Student: The target is the VaFE repeat-containing surface-anchored protein from the Terrabacteria group.

Target sequence: KVAEHKDIEDDGQTVLITERIIKIHTTATDKDGNKEIEAGKDVTIIDTVTLEGLEVGTQYKLVGWQMLKEENAELLINGKRVESDYTFTADSETMKAEVAFTFDATSLDGKQLVTFEELYDLSNPDEPV

Starting nanobody: EVQLLESGGGLVQPGGSLRLSCAASGFTFSEYSMSWVRQAPGKGPEWVSGILRYTGATYYAASVKGRFTISRDNSKNTLYLQMNSLRAEDTAVYYCARKEGGLGRSLGGPRGQGTLVTVSS

A model of the two together, with the target as the first chain:
């Protein structure tokens, strides 16, 4: 034995094992960027979603829905949740996606809406190749 | 069926301007985010700029920000790139690309044949 290097404090021989963390940030506006929207029969809200930490090549699904802010309750129109989804394949680790919600807002004057989003990884074990 | 046809390239002096166009057909143009990608001679492709499908918000590579402007006209199924203050390093074939998902800086997806921009004195 002519030499050795056994130093548990050596950062050059240390590997940190970590998990992939996906970050999501969203901003809801009308088509023109406004946050106040005139009530009407065909109101459209666009949620612009910034995603970080995506796995390139993986298929994802965004599922969004509208919430009544003051009531902390899902917005229902004709008994149905105002929701929309968007399926995409990640082409980079950081992406922006848009999800659109069109609904009858004639009864919603004075209400504040908040868009909630959930991201699903669709690379299911329906596999494999 | 997806067709993208770039035009507007040419020879221009440094500091000059060009406007590129991309005519799209075979798909619903307004439902897709779009980007410009370029490839200089002897180099790998480089993402240049992108525009979102609904709001039309725009994004740029640092090398072109402040000089280039991406825009779209959904009534004409056309994507544009206004290039100002051109430099020799902007010399490349420019490709219009349809994003298959959200707007990332990737280089894949359907693209056209490209239009050559040469910036030379």
């Amino acid at each position: 034995k002519v030499a050795e290097h056994k130093d548990i404090e050596d950062d050059g021989q240390t590997v940190l094992i970590t998990e992939r963390i996906i970050k999501i940030h969203t901003t809801a506006t009308d088509k023109d960027g406004n946050k106040e929207i005139e009530a009407g029969k065909d109101v459209t809200i666009i949620d612009t979603v910034t995603l970080e930490g995506l796995e390139v090549g993986t298929q994802y699904k965004l599922v969004g829905w509208q919430m009544l802010k003051e009531e902390n309750a899902e917005l229902l129109i004709n008994g149905k949740r105002v929701e929309s989804d968007y399926t995409f394949t990640a082409d980079s680790e950081t992406m922006k996606a848009e999800v659109a919600f069109t609904f009858d807002a004639t009864s919603l004057d004075g209400k504040q809406l908040v868009t909630f989003e959930e991201l699903y990884d669709l690379s299911n074990p329906d596999e494999p190749v | 069926e997806v067709q993208l046809l770039e035009s507007g390239g040419g020879l221009v002096q440094p500091g000059g301007s060009l406007r590129l166009s991309c005519a799209a057909s075979g798909f619903t143009f307004s439902e897709y985010s779009m980007s410009w990608v370029r490839q200089a001679p002897g180099k790998g492709p480089e993402w240049v700029s992108g525009i979102l499908r609904y709001t039309g918000a725009t994004y740029y590579a640092a090398s072109v920000k402040g000089r280039f402007t991406i825009s779209r006209d959904n009534s004409k199924n056309t994507l544009y790139l206004q290039m100002n203050s051109l430099r020799a390093e902007d010399t490349a074939v420019y490709y219009c690309a349809r994003k298959e998902g959200g707007l990332g800086r990737s280089l894949g997806g359907p693209r056209g044949q490209g239009t050559l921009v040469t910036v030379s004195s």

Tutor: All structures and binding outcomes here are computed predictions, not measurements.

Student: Numbering sequentially along each chain, what does the binder replacement R53L in CDR2 do?

Tutor: Predicted binding is greatly reduced. R53 rests against target Y86 and hydrogen-bonds to target E98. Leucine is shorter and lacks the polar tip, and the binder can no longer be placed reliably.

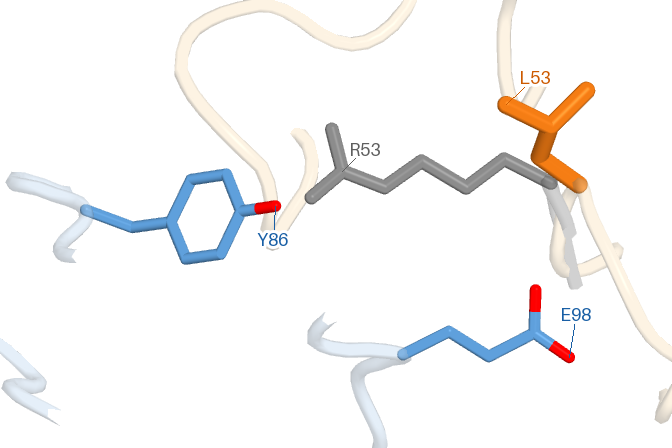
R53L beside target Y86 and E98, with the old side chain gray, the new one orange and target residues blue. Throughout, dashed lines are the polar contacts of just the one model drawn; some don't hold up in repeat predictions, and the text doesn't count them.

Student: And next door, Y54Q/T55N?

Tutor: That ranks far lower. Both original residues lie against target I46 and E98, and Y54 also reaches target A100. No dependable pose emerges, perhaps because amides cover this partly nonpolar patch poorly.

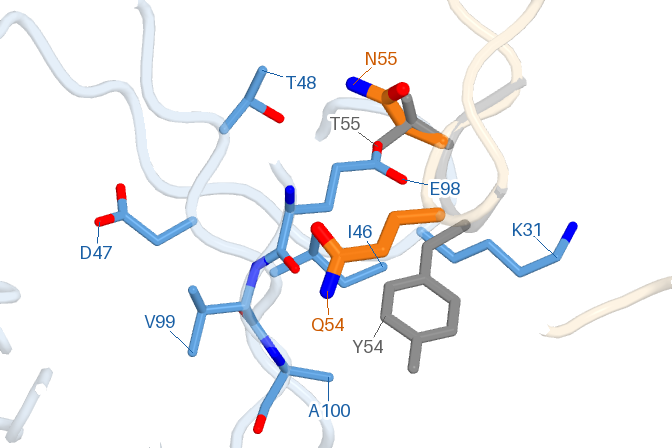
Y54Q/T55N laid onto the earlier pose, near target I46, E98 and A100.

Student: What about E100P/L107V in CDR3?

Tutor: Predicted binding is essentially unchanged, so the starting design remains the baseline. Neither original residue holds a lasting contact; P100 only grazes target Y86, and V107 stays uninvolved.

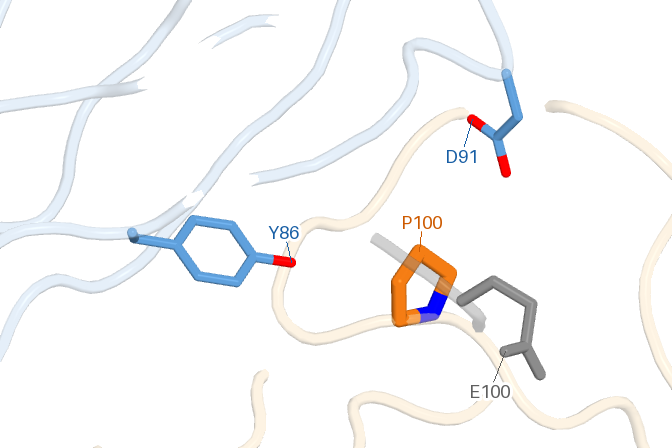
E100P near target Y86 and D91.

Student: How does R53W/T55S fare?

Tutor: It is predicted to be very harmful, and the pose becomes uncertain. Tryptophan may not reproduce arginine's bond to the target E98 backbone, while serine lacks a methyl that may help against target I46. Either could be responsible.

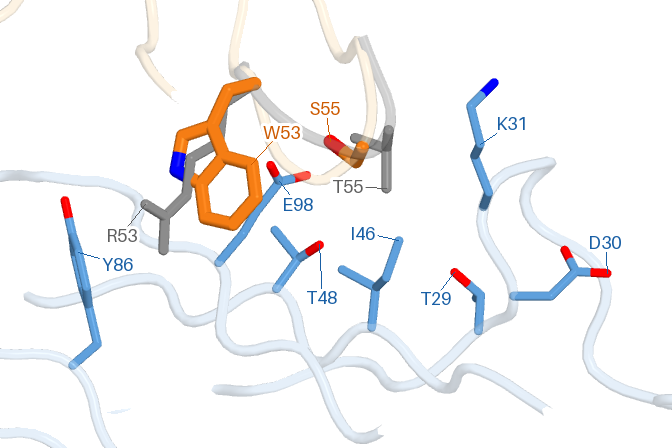
R53W/T55S laid onto the earlier pose, near target I46, Y86 and E98.

Student: What happens with S106G/L107V?

Tutor: Predicted binding is improved, and this becomes the baseline. Binder position 106 gives up its hydrogen bond to target D91, but the backbone of binder G101 gains one to target Y86. V107 still has no stable contact. Glycine may let CDR3 settle differently, though this trial doesn't separate the replacements.

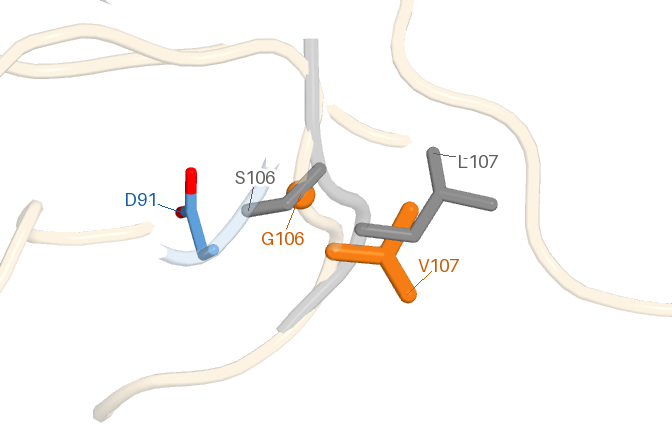
S106G/L107V with target D91.

Student: And R105P in the same loop?

Tutor: It ranks higher and is carried forward. Arginine only brushes target D91 and S92, whereas proline sits against S92. Its ring restricts the backbone, which may hold CDR3 in a shape suited to this target loop.

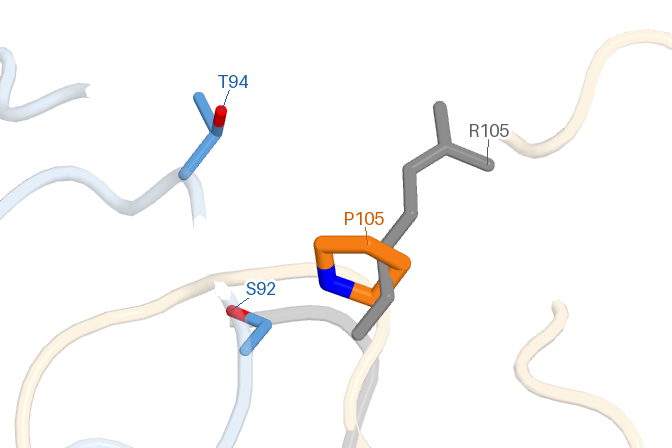
R105P near target S92 and T94.

Student: What does G106H do?

Tutor: It is predicted to impair binding severely. Histidine presses on target D91, but binder G101 loses its bond to target Y86, and binder P105 its packing against target S92. A bulky side chain here seems to cost its neighbours their contacts.

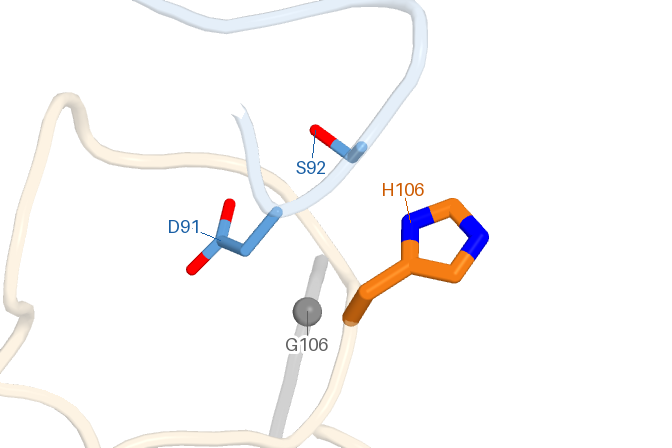
G106H beside target D91 and S92.

Student: How about G101R/L103T?

Tutor: Predicted binding is reduced. The backbone bonds from binder G101 to target Y86 and binder L103 to target K96 disappear as the pose shifts. Binder W47 and L52 gain packing, apparently too little to offset those losses and others at binder R53 and P105.

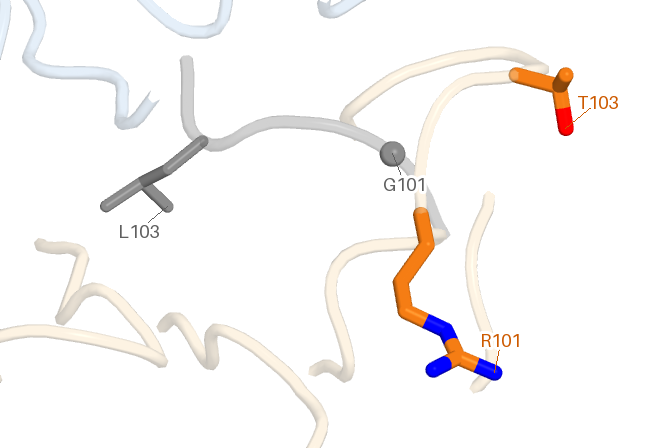
G101R/L103T, with the old binder laid onto the new pose.

Student: What if P105R/G106S restores those original residues?

Tutor: The design ranks far below the baseline. Serine regains its hydrogen bond to target D91, while proline's packing against target S92 goes. Loop shape plausibly matters more than that bond.

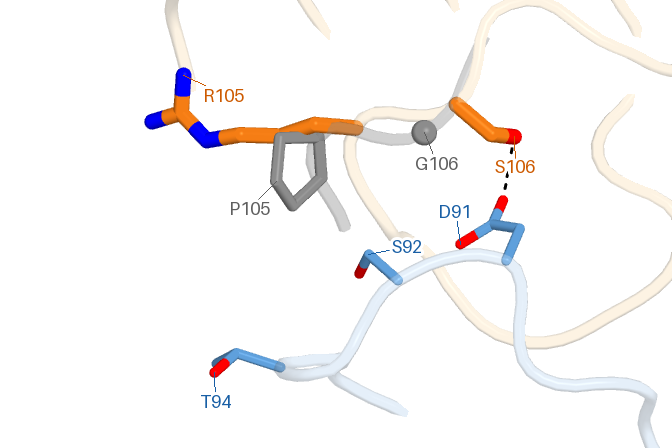
P105R/G106S near target D91, S92 and T94.

Student: What comes of Y54F/L103F?

Tutor: Predicted binding is sharply reduced. Yet F54 keeps tyrosine's contacts with target I46, E98 and A100, and F103 keeps the backbone bond to target K96. The contacts don't explain the drop.

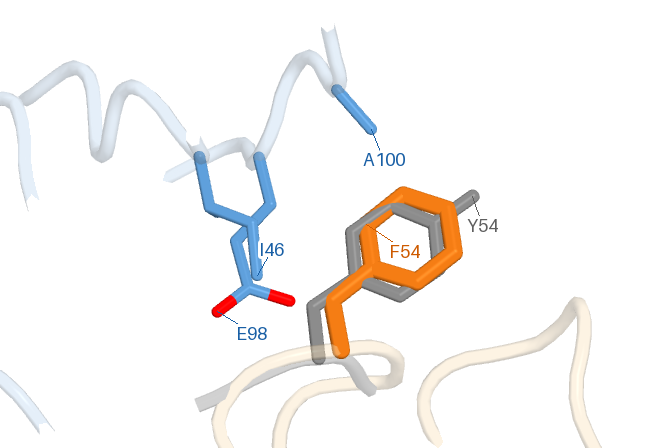
Y54F with target I46, E98 and A100.

Student: And Y54F/L103R?

Tutor: This also ranks far lower. F54 again holds its contacts, but R103 loses the bond to target K96 and merely skims target T89. The binder shifts, gaining some packing elsewhere while its R53 and G101 let go of target Y86.

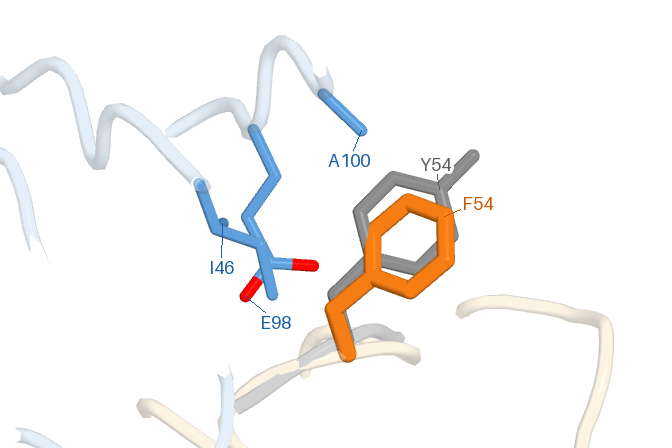
Y54F beside target I46, E98 and A100.

Student: What does L103F do alone?

Tutor: It is predicted to be very harmful, so the Y54F/L103F result needn't reflect the missing tyrosine hydroxyl. The backbone bond to target K96 persists, leaving the preference for leucine unexplained.

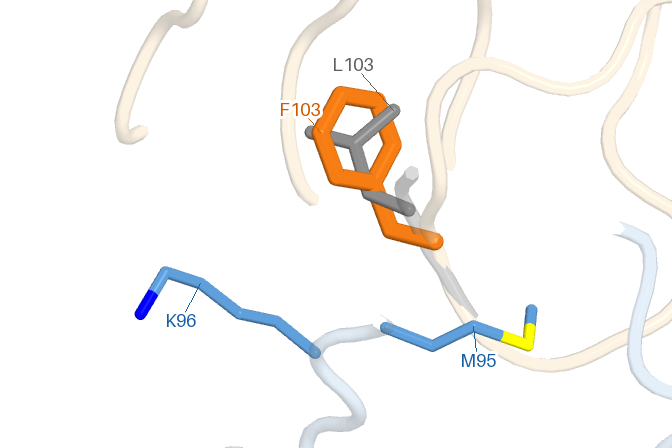
L103F near target M95 and K96.

Student: How does Y54E/G101S compare?

Tutor: It ranks far lower, with no trustworthy pose. Glutamate would put a negative charge near target E98 in place of a packed ring, and serine may disturb the backbone that bonds to target Y86. Their shares can't be separated.

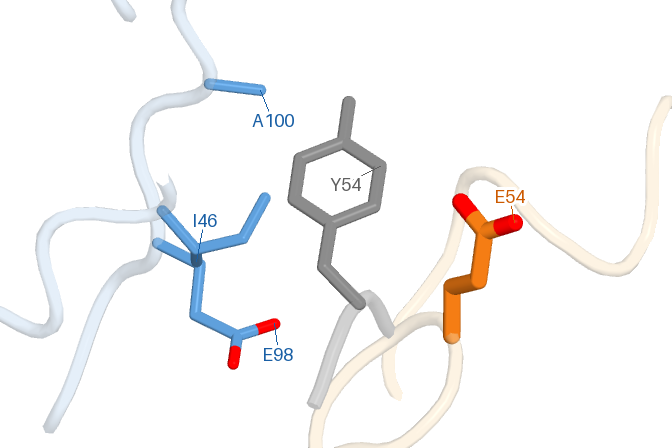
Y54E laid onto the earlier pose, near target I46, E98 and A100.

Student: What about R53K?

Tutor: Predicted binding is reduced. Lysine keeps the positive charge, and its backbone still bonds to target E98. Its side chain, however, neither bonds to that residue's backbone nor lies against target Y86, suggesting that arginine's flat guanidinium group offers more than charge.

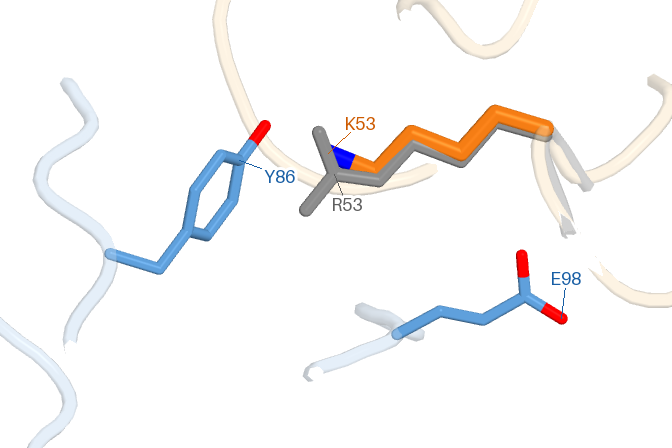
R53K with target Y86 and E98.

Student: And R53A?

Tutor: That is predicted to impair binding greatly. As with lysine, only the bond from its backbone to target E98 survives. The larger penalty suggests that length or charge still counts for something.

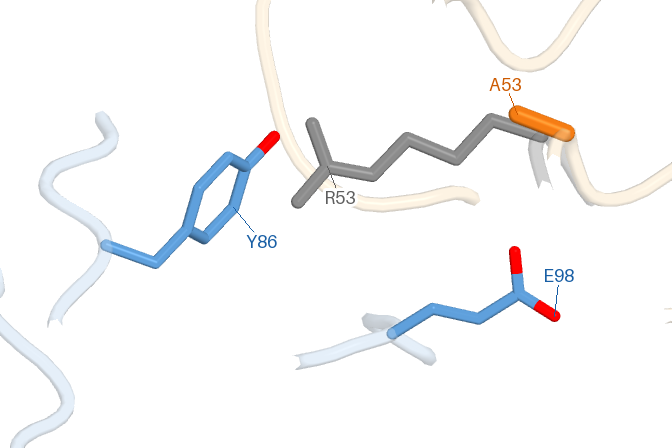
R53A with target Y86 and E98.

Student: What happens with A57E/E100P, spanning CDR2 and CDR3?

Tutor: Predicted binding is improved, and both replacements join the baseline. Binder E100 only grazes target Y86, whereas P100 forms a backbone-to-backbone hydrogen bond with target T89 and nestles against target D91. The backbone of binder G108 also gains a bond to D91.

E100P made no such contacts in its earlier trial, so it may depend on the altered CDR3. Binder position 57 has no lasting contact before or after, but a contribution from it can't be excluded.

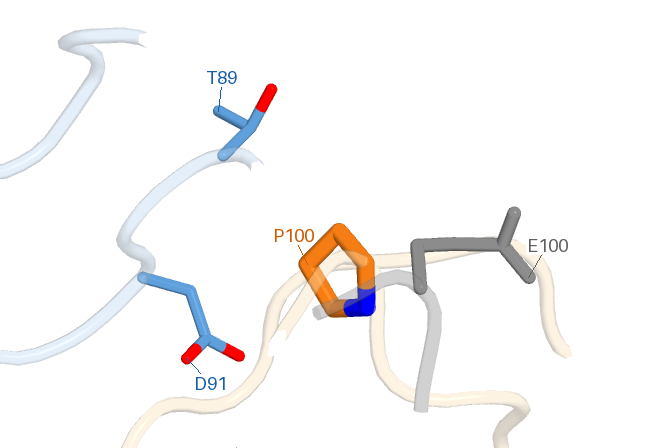
E100P beside target T89 and D91.

Student: What does G101E do?

Tutor: Predicted binding is greatly reduced, and the binder has no reliable placement. Glycine's backbone bonds to target Y86; a side chain probably crowds that close approach, and a negative one may also be repelled by target E98.

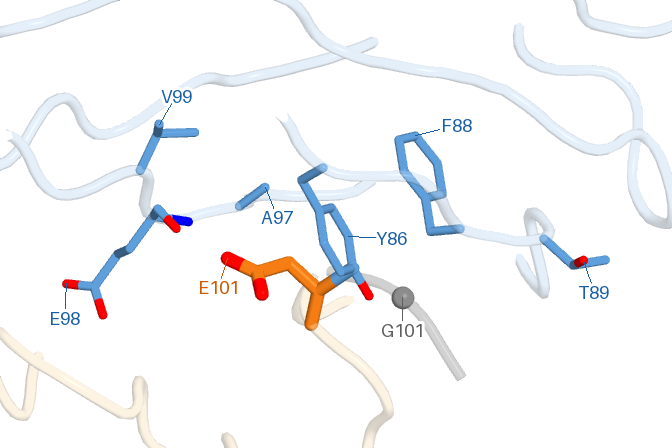
G101E near target Y86, F88, A97 and E98.

Student: And Y54N/G101L?

Tutor: The pair ranks far lower, again without a dependable pose. Asparagine removes the ring covering target I46 and A100, while leucine adds bulk near target Y86. Either might disrupt the fit.

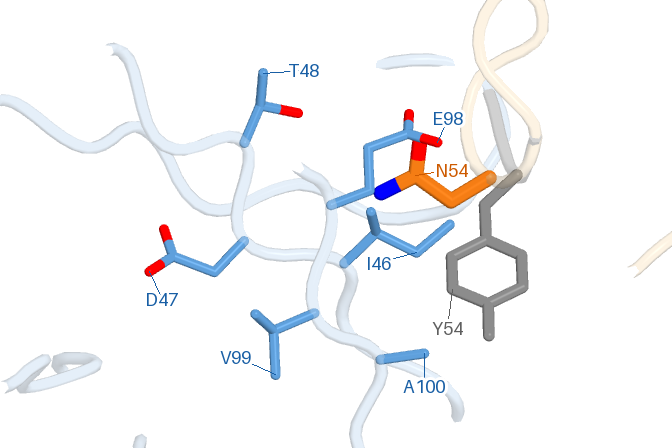
Y54N laid onto the earlier pose, near target I46, E98 and A100.

Student: Which design ranks highest overall?

Tutor: The one carrying A57E/E100P/R105P/S106G/L107V. It ranks far above the start, and its interface is predicted with moderate confidence.

Final sequence: EVQLLESGGGLVQPGGSLRLSCAASGFTFSEYSMSWVRQAPGKGPEWVSGILRYTGETYYAASVKGRFTISRDNSKNTLYLQMNSLRAEDTAVYYCARKPGGLGPGVGGPRGQGTLVTVSS

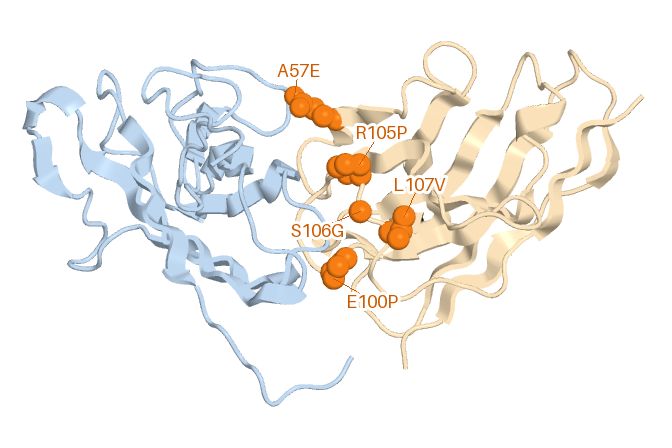
The whole final complex, with the target pale blue, the binder pale orange and side chains that differ from the start as orange spheres.

Student: So what does this target want from a binder?

Tutor: The predictions favor a CDR2 gathered around target E98, with the backbones of binder residues 53 to 55 bonding to it. Arginine at 53 reaches both target Y86 and the E98 backbone, and even lysine falls short. An aromatic ring at 54 covers target I46 and A100, and threonine at 55 adds packing and a hydrogen bond, though neither position is varied alone.

In CDR3, they favor residues that seem to position the backbone: proline at 100 and 105 against target D91 and S92, glycine at 101 and 106, and leucine at 103 beside target K96. Binder K99, never varied, keeps a salt bridge to target D91.

They argue against replacing binder R53, adding side chains at 101 or 106, putting phenylalanine at 103 and, less certainly, trading the ring at 54 for a smaller polar group. Here, a new contact that comes at the expense of those with target Y86 is predicted to be a poor exchange.